Scientist: The target is a YciI family protein from Telluribacter: MLYVIHAYDYTDEQALQRRLEVRPQHLETVRQLKADGHFVIGGALLSPDDQMIGSMMVVDFADETSLRQWLDHDPYVQGRVWEKIDVKPFREAKV

The starting nanobody, numbered sequentially along its chain, is: QVQLQESGGGLVQAGGSLRLSCAASGNISRLGYMGWYRQAPGKEREFVAAINTGGSTYYADSVKGRFTISRDNAKNTVYLQMNSLKPEDTAVYYCASEVLGYWGQGTQVTVSS

The predicted pose of the binder on its target:
């Protein structure tokens, strides 16, 4: 099942510092997710002035429970980068 | 495609200085934040410094007051001035573009006592 994830960063003065510090660990986690065949596409959400304010991912998991268990260990969750995480089932349009 | 090329690494005595450069080329219209990370043998890659397009700077606590990041947007080049170097600064230093996830090849910095 495909899921779309919208994650939004904290907005305090230190939020971007935390994102920068844990980004290598986050990218390694995503690289492993891709190697295991669970990652479709993802990246940073940007403000109109090119500031990173969140993340979006499309992933393939058996169910939402397994996905949420995986998310709980993401360095951006553990490191207080993502404040809110929205998960929805997703169907790709074939065009 | 974006290419990142680091230069300026080498061997230096403790208390010395080095200046690293990272030149970006290719499709570079949206590089966003650029930064420096480092990796010592047997350790995970760690954040060193970053600078955004507007010139705001961010530093790891271990390098604050000793290292200075700067950016020349006209040349698509980021610099890391490293002063008061210590043996624990020994690592491969990587330049990165934060928006696109690109990494440089790395440049070795070795600080001898």
């Amino acid at each position: 099942m495909l899921y779309v994830i919208h994650a939004y960063d904290y907005t305090d003065e230190q939020a971007l510092q935390r994102r920068l510090e844990v980004r290598p660990q986050h990218l390694e986690t995503v690289r492993q997710l891709k190697a295991d065949g669970h990652f479709v596409i993802g990246g940073a959400l940007l403000s109109p002035d090119d500031q990173m304010i969140g993340s979006m991912m499309v992933v393939d998991f058996a169910d939402e429970t397994s996905l949420r268990q995986w998310l709980d260990h993401d360095p951006y969750v553990q490191g207080r980068v993502w404040e809110k995480i929205d998960v929805k089932p997703f169907r790709e349009a074939k065009v | 495609q974006v290419q990142l090329q680091e230069s300026g690494g080498g061997l230096v005595q403790a208390g010395g200085s080095l200046r690293l450069s990272c030149a970006a080329s290719g499709n570079i219209s949206r590089l966003g934040y650029m930064g420096w990370y480092r990796q010592a043998p047997g350790k995970e890659r760690e954040f060193v410094a970053a600078i955004n397009t507007g010139g705001s700077t961010y530093y790891a606590d271990s390098v604050k007051g000793r290292f200075t990041i700067s950016r020349d947007n006209a040349k698509n080049t980021v610099y890391l001035q490293m002063n008061s170097l210590k043996p624990e600064d020994t690592a491969v230093y990587y330049c990165a573009s934060e928006v696109l996830g690109y990494w440089g090849q790395g440049t070795q910095v070795t600080v001898s006592s």

Colleague: All the structures and binding changes we discuss are predicted by computation, and none is measured.

Scientist: What happens with the binder mutations Y59R in CDR2 and S97T in CDR3?

Colleague: Computed binding holds level, so the starting design remains our template. Either residue at 59 hydrogen-bonds to target Q17 through its backbone, which needs no particular side chain. T97 adds a backbone hydrogen bond to target R23, which serine only grazes, without evident benefit.

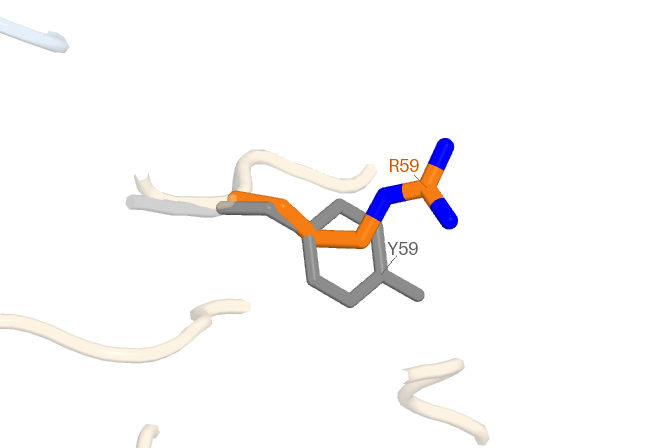
Y59R is shown with the old side chain gray and the new one orange; target residues, blue in other close-ups, are too distant to appear. These views use one predicted model apiece and draw its polar contacts as dashes; only those that persist from model to model count as bonds in the text.

Scientist: How about Y58V in CDR2?

Colleague: Computed binding goes up, and this mutant becomes the template. Tyrosine rests against target L16 and L20. Valine keeps both and adds target Q17, which also gains a hydrogen bond from binder D61. A compact hydrophobic side chain may let this helix settle closer.

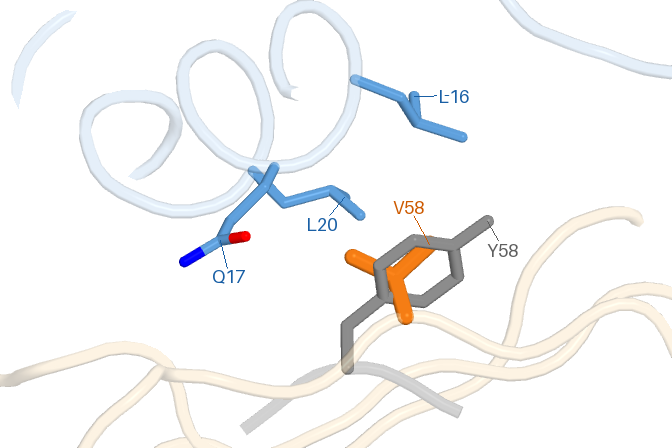
Y58V is shown with target L16, Q17 and L20.

Scientist: What does Y33D do in CDR1?

Colleague: It lowers computed binding. Tyrosine lies against target L16, whereas aspartate only brushes target D50 and Q51, and binder E98 loses contact with target M52. A short, charged group is probably a poor substitute for a ring beside this nonpolar patch.

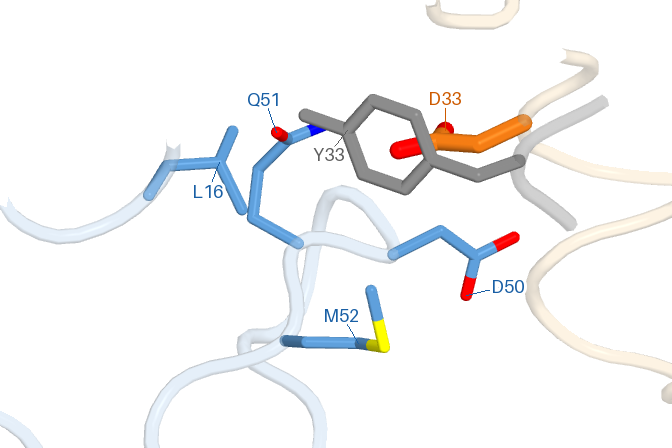
Y33D appears beside target L16, D50, Q51 and M52.

Scientist: And histidine there, Y33H?

Colleague: Computed binding goes down again, so Y33 stays. Histidine hydrogen-bonds to the backbone of target D50 and leans on Q51, but gives up L16. Polar contacts with the target's loop apparently cannot replace the hydrophobic one.

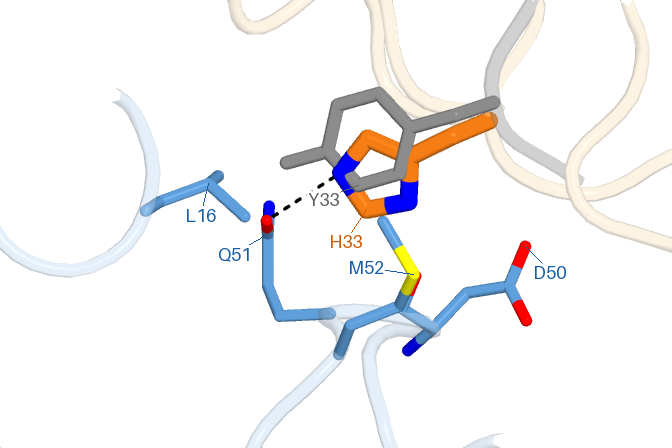
Y33H appears beside target L16, D50, Q51 and M52.

Scientist: In CDR3, what comes of G101V?

Colleague: Computed binding rises, and V101 joins the template. The backbone hydrogen bond to target R31 persists, and the new side chain meets target L27. That nonpolar contact could help, or replacing flexible glycine could steady the loop.

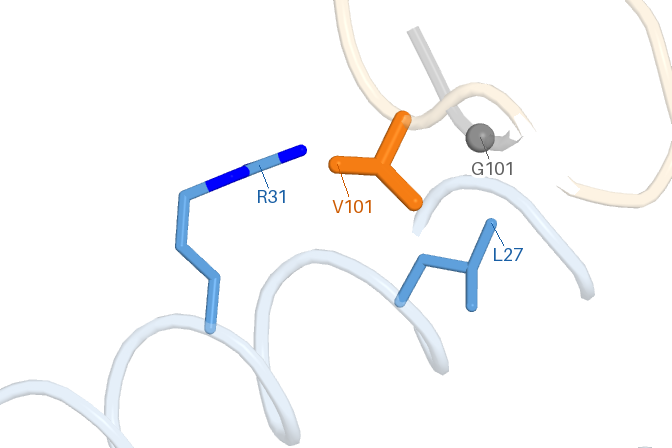
G101V is drawn with target L27 and R31.

Scientist: Suppose V58Y and V101L come together?

Colleague: Computed binding falls, and neither is kept. Y58 no longer lies against target Q17, which trades its hydrogen bond with binder D61 for one with the Y59 backbone. L101 still touches target L27 but loses the bond to R31, while binder T53 gains one to target D50. Undoing the earlier gain at 58 may be explanation enough, so leucine's own effect is unclear.

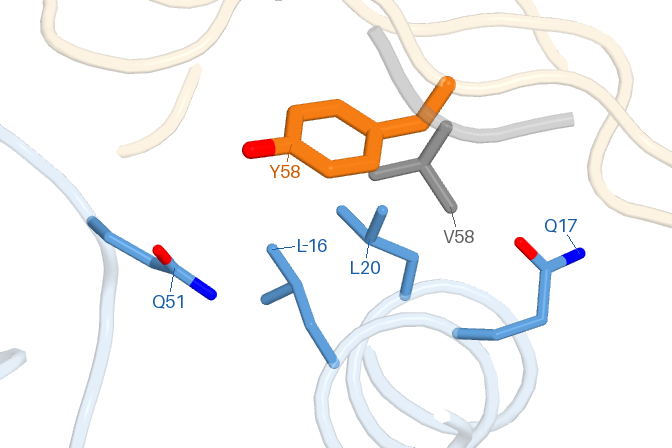
V58Y is drawn with target L16, Q17, L20 and Q51.

Scientist: What about E98W in CDR3?

Colleague: This mutant has lower computed binding. Tryptophan keeps the backbone bond to target R23 and the contact with M52, and also presses against R23. Binder T53 and K64 gain hydrogen bonds to target D50 and Q17, while V101 leaves target L27. The contacts give no clear cause, though the bulky ring may shift CDR3.

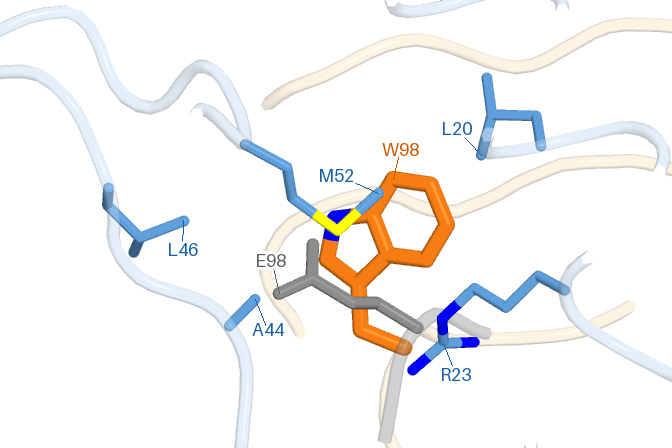
E98W is shown among target L20, R23, A44, L46 and M52.

Scientist: How does Y33E fare alongside N52T in CDR2?

Colleague: Computed binding drops. E33 touches target L20 but gives up tyrosine's contacts with L16 and Q51, including a hydrogen bond to the latter. N52 bonds to the backbone of target D49 and D50, whereas threonine merely skims L16 and Q51. Binder D61 also loses target Q17, and new contacts from T53 to target D50 and E98 to target A44 do not compensate. Either mutation could be responsible.

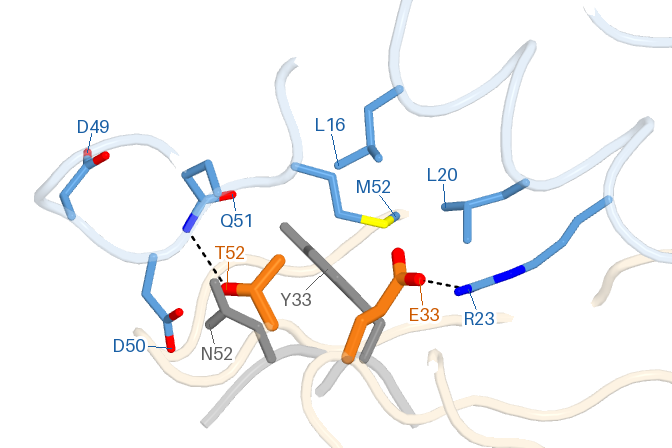
Y33E and N52T are shown with target L16, L20, R23 and D49 through M52.

Scientist: And Y102M, at the end of CDR3?

Colleague: Computed binding is essentially unchanged, so the template keeps tyrosine. It scarcely reaches target R31, and methionine finds no lasting partner, which suggests a peripheral position.

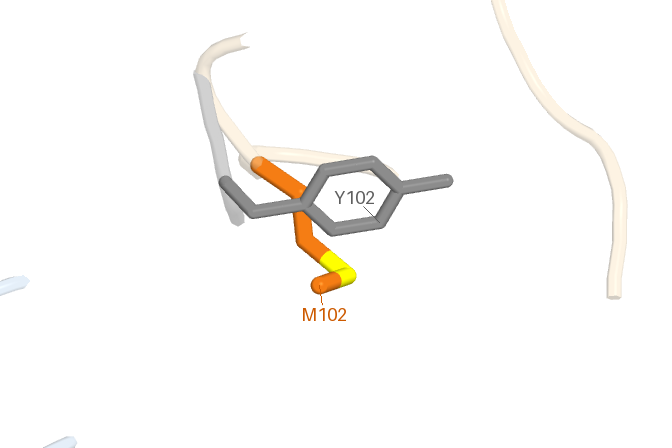
Y102M is shown with no target residue near enough to draw.

Scientist: What does V101A do?

Colleague: It leaves computed binding about level, and V101 stays. Alanine loses target L27 but retains the backbone bond to R31, while the backbone of binder S97 gains one to target R23. Valine's earlier advantage may therefore owe more to replacing glycine than to touching L27.

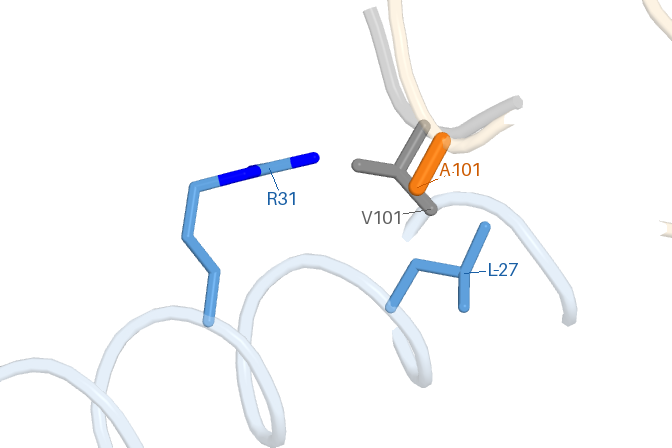
V101A appears with target L27 and R31.

Scientist: Back in CDR2, what about N52K?

Colleague: Computed binding goes down. Lysine rests on target Q51 but forfeits asparagine's hydrogen bonds to the D49 and D50 backbone. A new backbone bond from binder Y59 to target Q17 does not offset this. The short amide seems well matched to the target's loop.

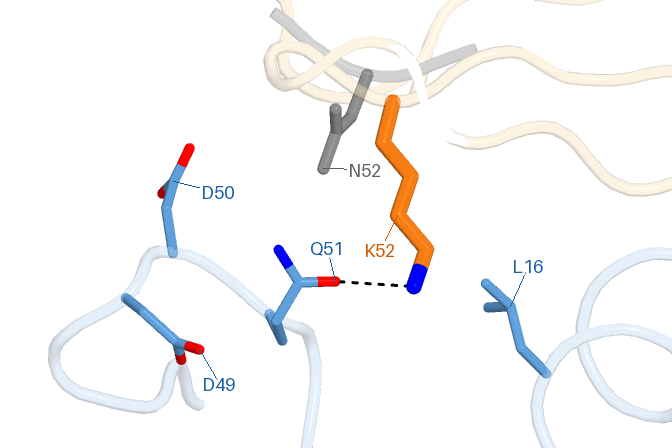
N52K is drawn beside target L16, D49, D50 and Q51.

Scientist: What if E98D shortens the acid in CDR3?

Colleague: Computed binding barely moves, and E98 is retained. Aspartate preserves the backbone bond to target R23 and the contact with M52, and adds packing against R23. Binder T53 gains a hydrogen bond to target D50 as V101 loses its bond to target R31. Either acid seems to fit here better than tryptophan.

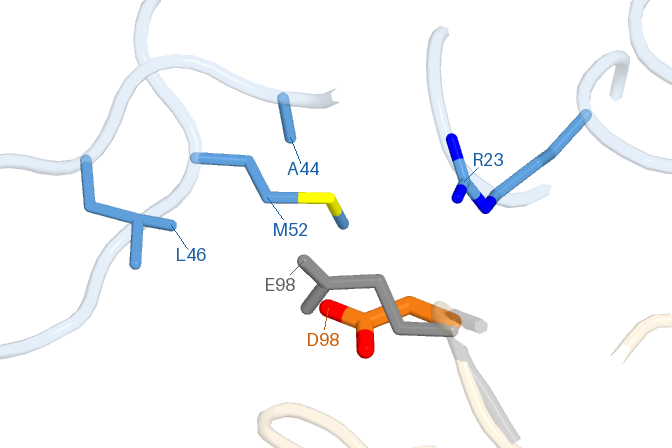
E98D is shown with target R23, A44, L46 and M52.

Scientist: How does the CDR2 mutant Y59N compare?

Colleague: There is no real change in computed binding, so the template stands. Both residues only graze target Q17. Binder T53 again picks up a hydrogen bond to target D50, with no apparent payoff.

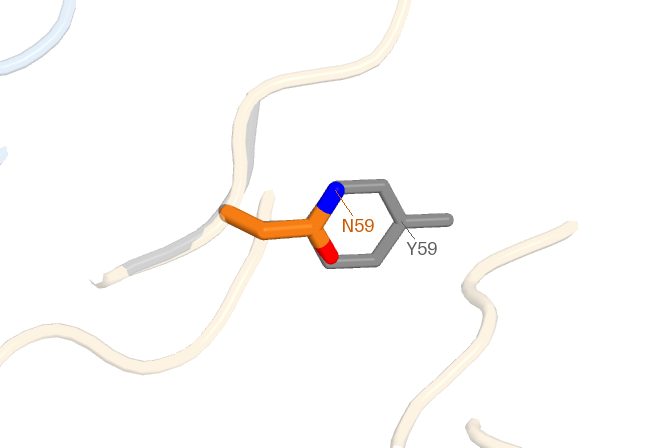
Y59N is shown without target residues, as none lies close enough.

Scientist: What about G54R in CDR2 with L100G in CDR3?

Colleague: Computed binding goes up, and both enter the template. Neither old residue has a stable partner. Now R54 lies against target D49, plausibly helped by their opposite charges, and the G100 backbone hydrogen-bonds to target R31. Binder N52 and T53 add packing and hydrogen bonds, respectively, at target D50, although E98 and V101 let go of target M52 and L27. This mutant alone cannot divide the credit.

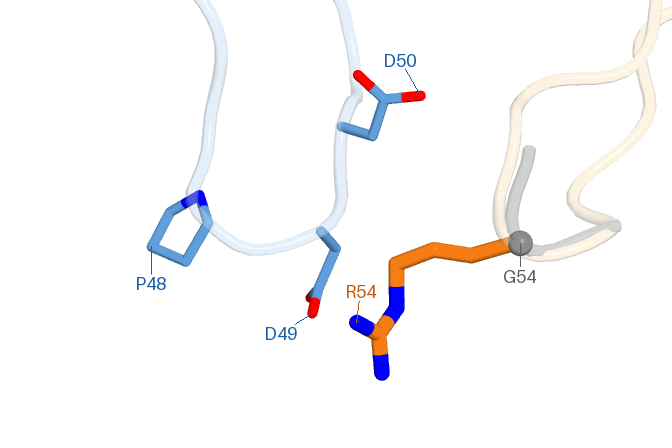
G54R appears beside target P48, D49 and D50.

Scientist: And Y33F in CDR1 with V99S in CDR3?

Colleague: The pair raises computed binding and is carried forward. The ring at 33 keeps target M52 and trades Q51 for L20, a nonpolar setting that should suit phenylalanine. Serine keeps valine's packing against target R23 and adds P24, but loses L20 and the backbone bond to R23. Binder R54 now bonds to the backbone of target P48, and E98 forms a salt bridge with target R23. The gain could come from either mutation or both.

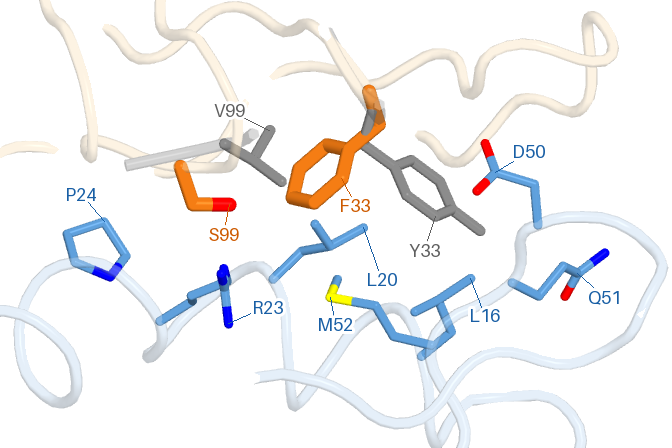
V99S and Y33F are drawn with target L16, L20, R23, P24, D50, Q51 and M52.

Scientist: What does S99R do in that same CDR3 position?

Colleague: Computed binding declines, so serine stays. Serine nestles against target R23 and P24, whereas arginine hardly reaches R23. The binder also loses the E98 salt bridge and the hydrogen bonds from R54 to target P48 and G100 to target R31. A long, positive side chain may crowd or repel target R23.

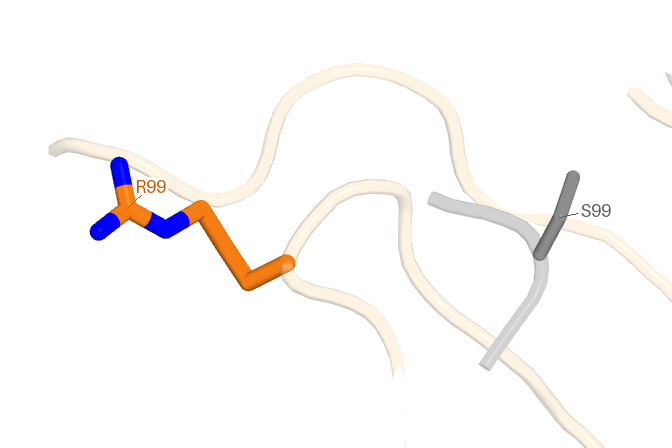
S99R is shown with the old binder overlaid on the new pose and no target residue close enough to draw.

Scientist: And G100L, next door?

Colleague: Computed binding goes down, and glycine is kept. Leucine contacts target R23, P24 and L27, but the backbone bond to R31 disappears. So do the E98 salt bridge and the packing of binder S99 on target R23 and N52 on target D50. This single reversal shows that glycine helps in this template, perhaps by allowing a loop shape that leucine resists.

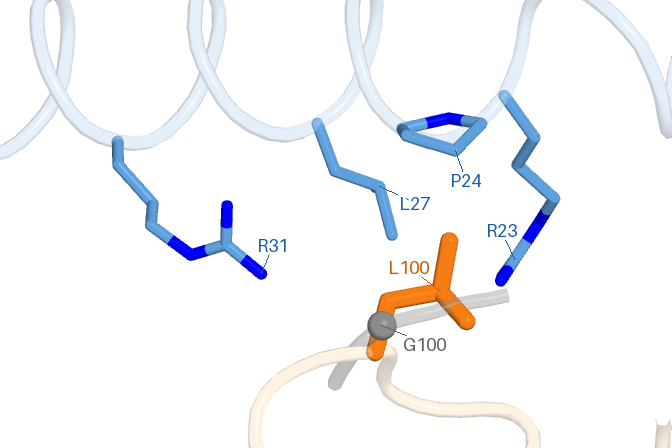
G100L appears with target R23, P24, L27 and R31.

Scientist: Which design comes out best overall?

Colleague: The one carrying Y33F, G54R, Y58V, V99S, L100G and G101V. Its computed binding is far above the starting design's, and its interface is predicted with confidence: QVQLQESGGGLVQAGGSLRLSCAASGNISRLGFMGWYRQAPGKEREFVAAINTRGSTVYADSVKGRFTISRDNAKNTVYLQMNSLKPEDTAVYYCASESGVYWGQGTQVTVSS

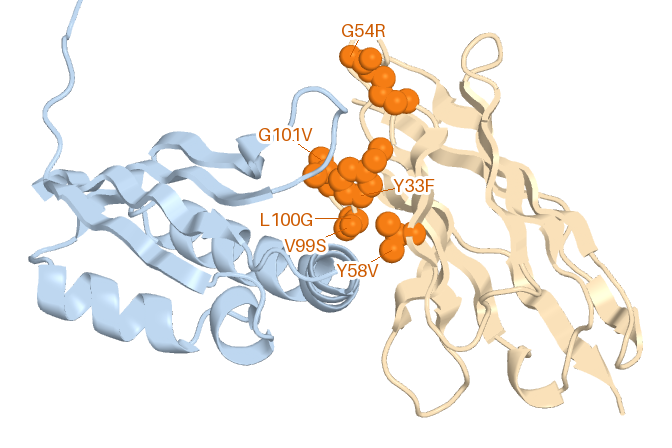
The final complex shows the target in pale blue and the binder in pale orange, with side chains that differ from the start as orange spheres.

Scientist: So what does this target want from a binder?

Colleague: The predictions favor hydrophobic cover for the target's helical surface around L16, L20 and P24. That means a compact valine at binder position 58 and phenylalanine or tyrosine at 33, alongside the unvaried Y37, F47, A50 and W103.

At the target's loop from P48 to Q51, they favor hydrogen-bonding partners, most clearly binder N52, accompanied by T53, R54 and S56. Near target R23 and R31, they favor an acid at binder 98 followed by small residues: serine at 99, glycine at 100, and valine or alanine at 101.

Binder positions 59 and 102 appear tolerant. The changes predicted to be worth avoiding are acids or histidine at 33, lysine at 52, tyrosine at 58, and bulky replacements at 98 through 100, even when they add contacts of their own.